# A nanobody against a fungal DRBM domain

The starting design is a 122-residue nanobody (VHH) that sits on a mostly helical face of its target, a DRBM domain-containing protein from Agaricomycetes. Numbering is sequential along each chain, not by an antibody scheme.

Target: MANEGTVLLNNWLQARNRVTSLSWEESTTGPRHSPQWTSVCKIDGQDYGRGTGAQKHLARDIAAKAALERLIQESE

Starting nanobody: QVQLQESGGGLVQAGGSLRLSCAASGTSGRVIFMGWYRQAPGKERELVAGIIGRTTIFYADSVKGRFTISRDNAKNTVYLQMNSLKPEDTAVYYCAVMQLSGRRGLELYQYWGQGTQVTVSS

This is the structural model for those sequences.
Amino acid sequence: MANEGTVLLNNWLQARNRVTSLSWEESTTGPRHSPQWTSVCKIDGQDYGRGTGAQKHLARDIAAKAALERLIQESE
Amino acid sequence: QVQLQESGGGLVQAGGSLRLSCAASGTSGRVIFMGWYRQAPGKERELVAGIIGRTTIFYADSVKGRFTISRDNAKNTVYLQMNSLKPEDTAVYYCAVMQLSGRRGLELYQYWGQGTQVTVSS
């Protein structure tokens, strides 16, 4: 059940014809053999959510959950 | 703490209808998803229909026009009306609730019902 935040975000955006507003900015820190990923979820180029994790998809999922919460709060 | 009680499955002939219900208890402040997944034998679980936030409704392409999701907020219950059922709709249907909680409301917790069998015969 990983990636449910990303799935929900995509569906929310798709319902509004806004999937193309989504982009990502990613980076790593820490040792090369055990990096910490940071993903920033951007909507229309603005930071909407941030997440960190041992794998990129985990960082993205956290960022997507945060972005979705903010989008829901702004529009609903 | 969140508990989901599903009902409404069963055996029905193709073209028939069923209505699934899922009553949720123990939810805390920030439910962001209520909906239904299904899993047919030998296949992965797939999202069927859901309510995201307060007003956003999603349907899988395979069920659009045939299935309708609704919610009764007073009963904390989500419903799936399934019309024009086809044998390919045969699956175990799972209610799912996802809520944000924890520090700053950023932890997503997922809760699943036990599943209800829907069998559509030709």

All structures and binding outcomes here come from computation, not experiment.

The nanobody's CDR1 covers the target's Leu8, Glu69 and Ile72. CDR2 lies against Leu8, Asn11, Trp12 and Leu68 and hydrogen-bonds to Arg16 and Glu76. CDR3 reaches Glu4, Lys65, Ala66 and Glu69, while the framework meets Met1 and Glu4.

Every swap is in the nanobody, and the residues it touches belong to the target. Each mutant is built on and compared with the baseline, the best design so far.

## G53V

Gly53 in CDR2 only grazes Ile72 and Glu76. Valine here is computed to be unfavorable, and the mutant has no reliable pose. A branched side chain may crowd the loop or restrict a backbone that needs glycine's freedom.

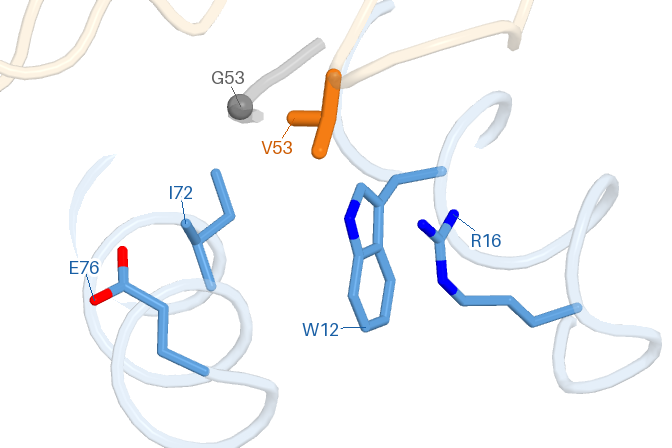
G53V near Trp12, Arg16, Ile72 and Glu76, with the old side chain gray, the new one orange and target residues blue. Each close-up shows one of several predicted models, with close polar atoms joined by dashes; some don't hold up in repeat predictions, and the text doesn't count them.

## G102R

Gly102 in CDR3 has no lasting contact with the target. Arginine is computed to be strongly favorable, and this mutant becomes the baseline. Arg102 forms a salt bridge with Glu69, probably helped by its reach and positive charge. The nanobody's Thr55 also gains a backbone hydrogen bond to Glu76.

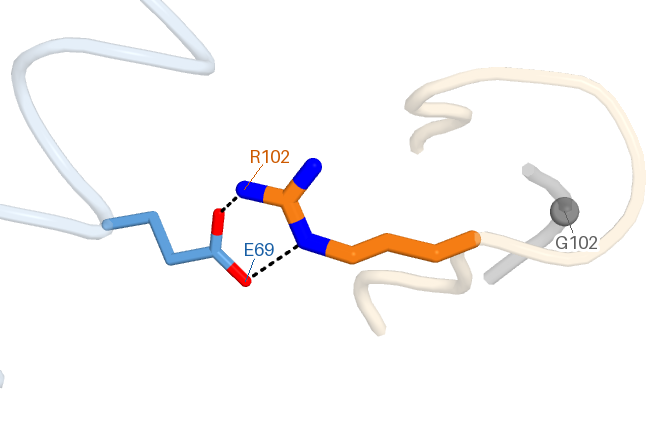
G102R with the target's Glu69.

## R102K

Lysine replaces the arginine that pairs with Glu69. The result is computed to be very unfavorable. Lys102 still makes the salt bridge, although the nanobody's Thr55 loses its bond to Glu76. Charge alone seems insufficient: arginine's broad, flat guanidinium group may hold a geometry that lysine's amine cannot.

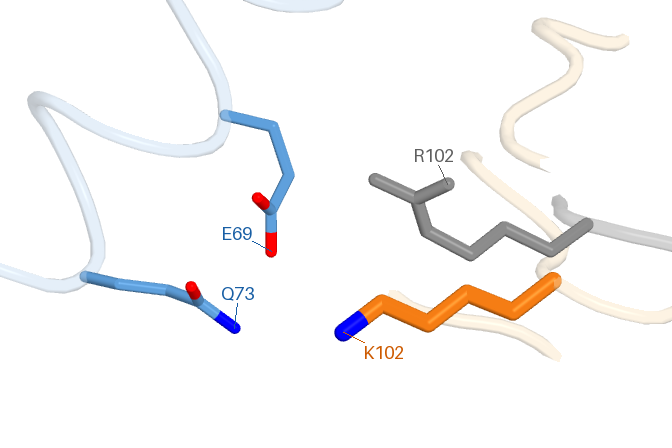
R102K with the target's Glu69 and Gln73.

## F33R

Phe33 in CDR1 packs against Leu8. Putting arginine there is computed to be highly unfavorable, with no dependable pose. The likely cost is pressing a charge against a hydrophobic side chain.

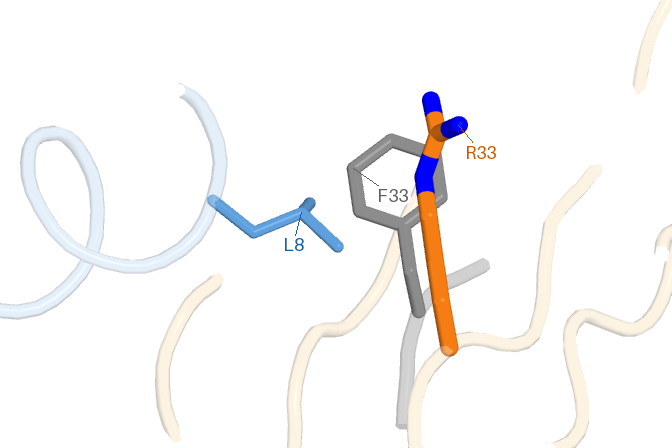
F33R with the target's Leu8.

## R102P

Proline now takes the place of Arg102, the partner of Glu69. This swap is computed to be strongly unfavorable. Pro102 makes no steady contact, and the nanobody's Thr56 loses a hydrogen bond to Glu76. Proline cannot form the salt bridge and may also constrain CDR3.

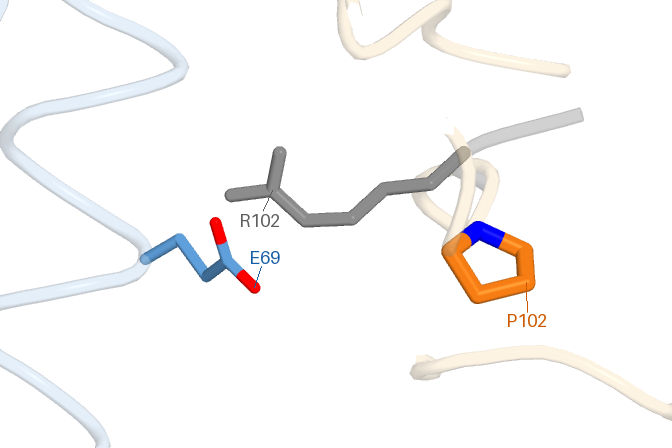
R102P with the target's Glu69.

## I52F + F58N + L100I + R102L

In CDR2, Ile52 touches Asn11, Trp12 and Leu68, and Phe58 touches Asn11. In CDR3, Leu100 lies against Lys65 and Glu69, and Arg102 pairs with Glu69. Together the swaps are computed to be very unfavorable, and no convincing pose emerges. Losing Arg102 is a plausible contributor, but the effects cannot be separated.

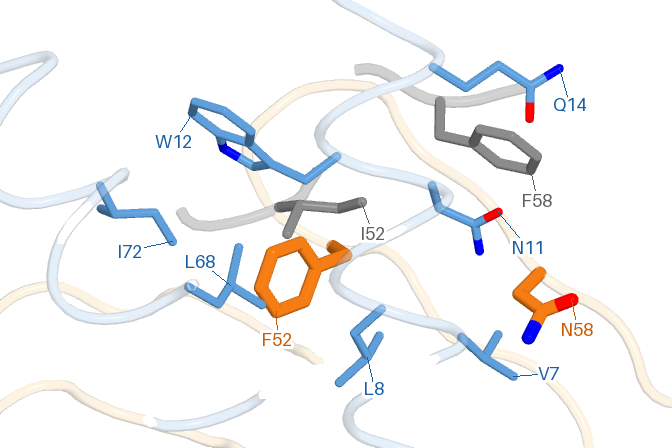
I52F and F58N among the target's Val7, Leu8, Asn11, Trp12, Gln14, Leu68 and Ile72.

## T56S

Thr56 in CDR2 packs on Trp12 and hydrogen-bonds to Trp12, Arg16 and Glu76. The change to serine is computed to be strongly unfavorable. Ser56 keeps the packing and the bond to Arg16 but loses the bonds to Trp12 and Glu76. Threonine's methyl group probably helps orient the hydroxyl.

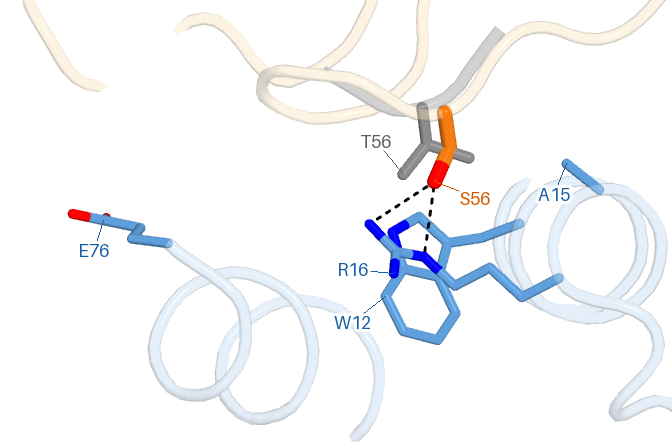
T56S with the target's Trp12, Ala15, Arg16 and Glu76.

## T56R

The same threonine, bonded to Trp12, Arg16 and Glu76, becomes arginine. This is computed to be highly unfavorable, and the pose becomes uncertain. A long cation probably fits poorly in this compact site beside the target's own Arg16.

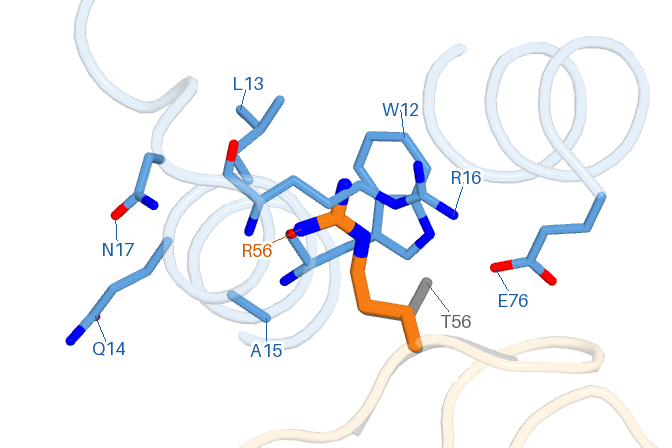
T56R laid onto the baseline's pose, near the target's Trp12, Ala15, Arg16 and Glu76.

## Q110N

Gln110 in CDR3 rests on Glu4. Shortening it to asparagine is computed to be unfavorable. Asn110 touches Met1 instead, perhaps because it cannot reach Glu4 as well. Farther away, the nanobody's Thr55 and Thr56 lose hydrogen bonds to Glu76.

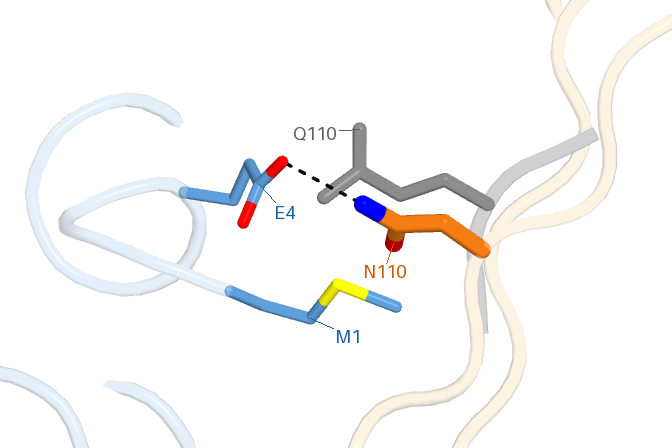
Q110N with the target's Met1 and Glu4.

## G53H + I57S + L100K + L106V

Gly53 brushes Ile72 and Glu76, and Ile57 brushes Ala15. Leu100 packs on Lys65 and Glu69, and Leu106 on Lys65 and Ala66. The combination is computed to be very unfavorable.

His53 packs on Ile72 and bonds to Glu76, and Lys100 forms a salt bridge with Glu69. However, Ser57 has no steady contact, Val106 only grazes Glu69, and the nanobody's Ile52 and Arg54 let go of Leu68 and Glu76, respectively. The new bonds may come at the expense of CDR2's seating, though no single swap can be blamed.

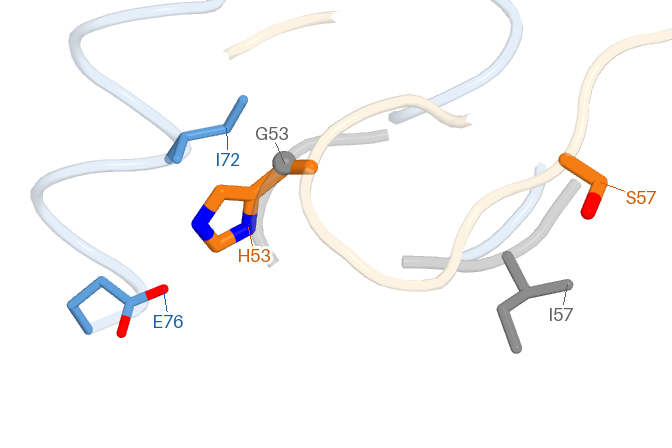
G53H and I57S with the target's Ile72 and Glu76.

## L100H

Leu100 lies against the charged pair Lys65 and Glu69. Histidine is computed to be favorable and is carried into the baseline. His100 both packs on Glu69 and hydrogen-bonds to it, which plausibly suits this polar patch better than leucine does.

The pose also shifts. The nanobody's Ile32, Ile52 and Met98 gain packing on Glu69, Leu8 and Lys65, respectively, while Thr55 and Thr56 give up some hydrogen bonds. The benefit may therefore extend beyond the new bond.

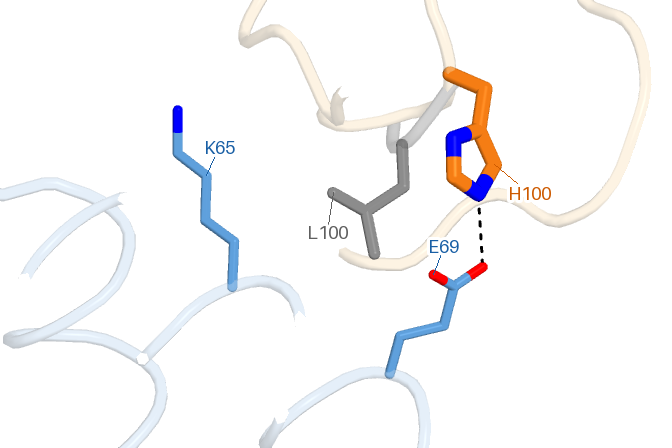
L100H with the target's Lys65 and Glu69.

## G53F

Gly53 still only skims Ile72 and Glu76. A phenylalanine here is computed to be strongly unfavorable. The ring packs on both, but the nanobody's Ile32 and Ile52 lose Leu68, and Ile32 also loses Glu69. As with valine, added bulk appears to disturb the fit.

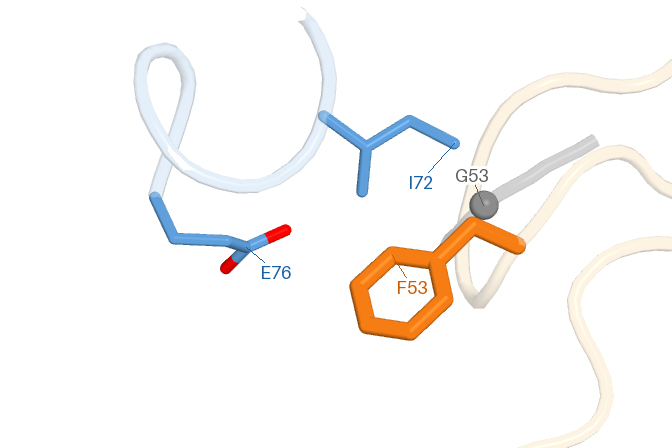
G53F with the target's Ile72 and Glu76.

## R30S

Arg30 in CDR1 pairs with Glu69 in the starting design but now only brushes Gln73. Serine is computed to be about neutral, so the baseline stays. Ser30 makes no steady contact, suggesting that the arginine contributes little in this pose.

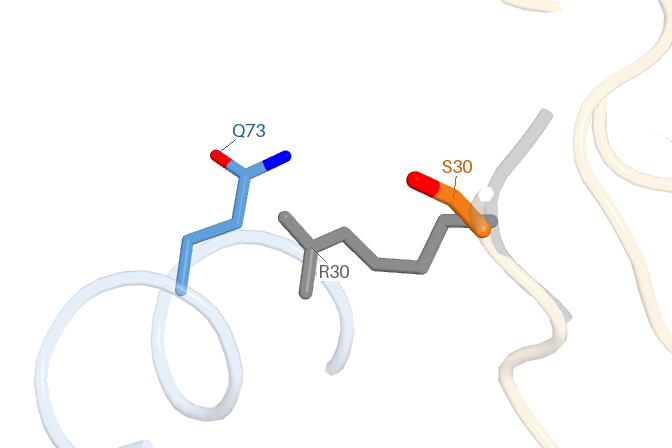
R30S with the target's Gln73.

## Q110N with His100 in place

In the shifted pose, Gln110 still rests on Glu4. Asparagine is again computed to be unfavorable. It makes only glancing contact with Met1, Glu4 and Lys65, consistent with a side chain that is too short.

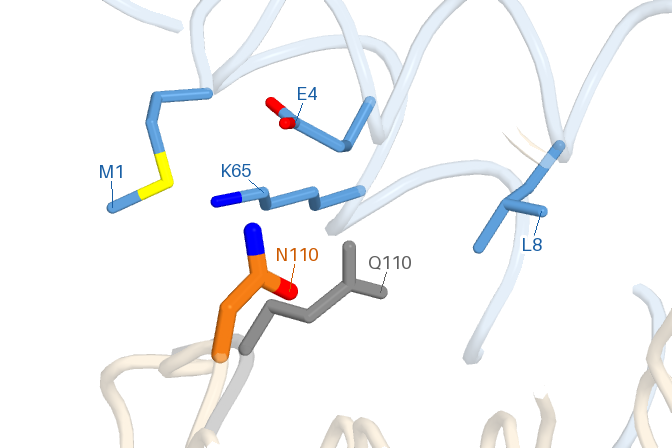
Q110N with the target's Met1, Glu4, Leu8 and Lys65.

## Q110R

Arginine replaces the same glutamine against Glu4. The swap is computed to be essentially neutral and is not kept. Arg110 packs on Met1 and forms a salt bridge with Glu4, but it approaches the positive Lys65, and the nanobody's Met98 loses Glu4 and Leu8. Gains and costs seem to cancel.

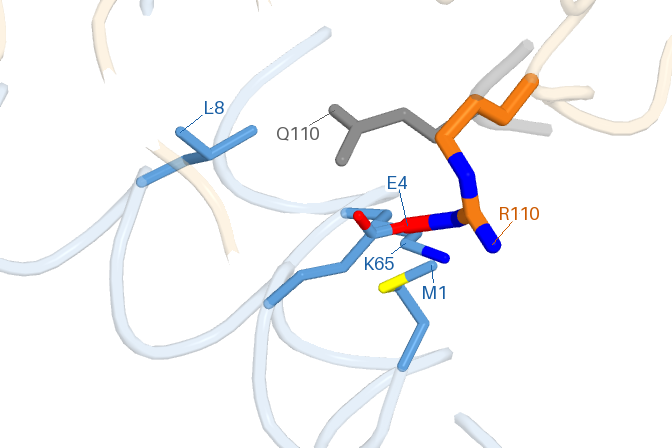
Q110R with the target's Met1, Glu4, Leu8 and Lys65.

## I32K + F33Y + G53F + L108Y

Ile32 packs on Leu68, Glu69 and Ile72, Phe33 covers Leu8, and Gly53 grazes Ile72 and Glu76. Leu108 packs on Lys65 and Glu69, with a backbone hydrogen bond to Lys65. This mutant is computed to be highly unfavorable and lacks a reliable pose. G53F is already costly alone, so little can be concluded about the other swaps.

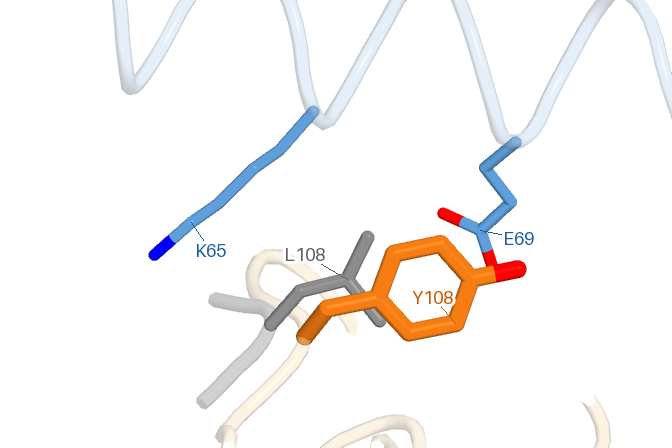
L108Y laid onto the baseline's pose, with the target's Lys65 and Glu69.

## I52R

Ile52 sits against Leu8, Trp12 and Leu68. Arginine in its place is computed to be very unfavorable, leaving no trustworthy pose. Burying a long, charged side chain in this hydrophobic cluster is the likely problem.

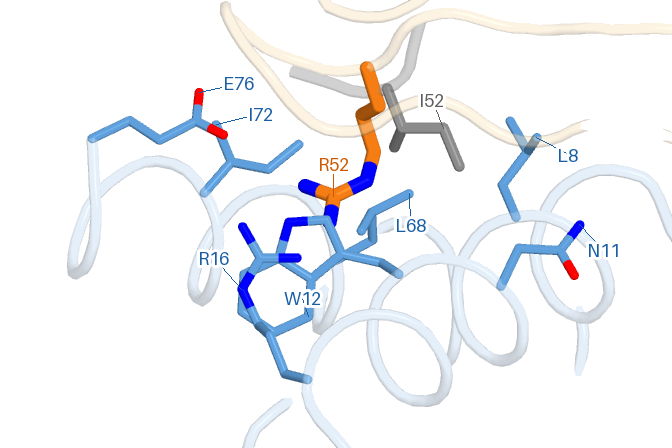
I52R laid onto the baseline's pose, with target residues including Leu8, Trp12 and Leu68.

## R30K + F33L + M98L + Q110H

Arg30 brushes Gln73, Phe33 covers Leu8, Met98 packs on Glu4, Leu8 and Lys65, and Gln110 rests on Glu4. The set is computed to be favorable and becomes the baseline.

Lys30 packs on Ile72, Gln73 and Glu76 and bonds to the backbone of Glu76. Leu33 keeps the contact with Leu8, while Leu98 only grazes methionine's former partners. His110 packs on Met1 and hydrogen-bonds to Glu4, as does the framework's Tyr37. Better contact at both ends of the site may explain the gain, but no swap is isolated.

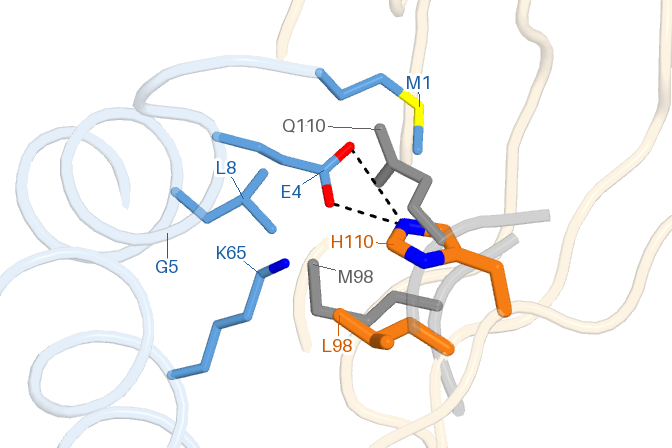
M98L and Q110H with the target's Met1, Glu4, Gly5, Leu8 and Lys65.

## The final design

The best design overall carries R30K + F33L + M98L + L100H + G102R + Q110H. Its predicted binding is far better than that of the start, and its interface is modelled with confidence.

Final nanobody: QVQLQESGGGLVQAGGSLRLSCAASGTSGKVILMGWYRQAPGKERELVAGIIGRTTIFYADSVKGRFTISRDNAKNTVYLQMNSLKPEDTAVYYCAVLQHSRRRGLELYHYWGQGTQVTVSS

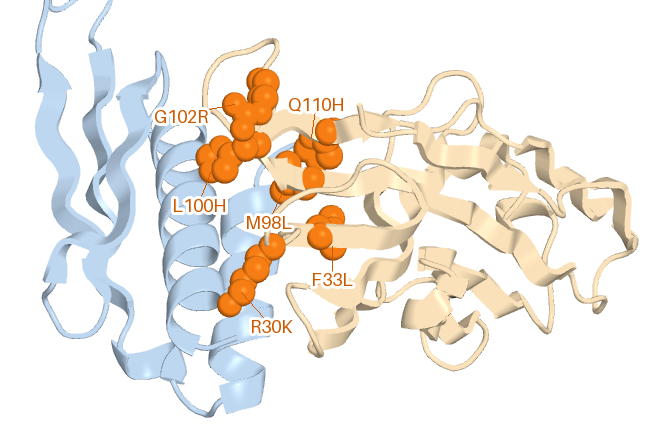
The final complex, with the target pale blue, the nanobody pale orange and the side chains that differ from the start as orange spheres.

## What this target wants

The predictions favor nonpolar side chains over the target's Leu8, Trp12, Leu68 and Ile72, supplied by the nanobody's Ile32, Leu33 and Ile52. Around them, Phe58 covers Val7 and Asn11, Leu108 packs on Lys65, and Thr56 fits against Trp12 and Arg16.

The target's acidic residues favor hydrogen-bonding partners: His100 for Glu69, Tyr37 and His110 for Glu4, and Lys30 and the Arg54 backbone for Glu76. Arginine is strongly preferred at nanobody position 102, although its salt bridge with Glu69 is not among the confident contacts of the final model.

The predictions disfavor arginine at nanobody positions 33, 52 and 56, serine at 56, asparagine at 110, and bulk in place of Gly53. A new contact appears worthwhile only when the hydrophobic center stays well seated.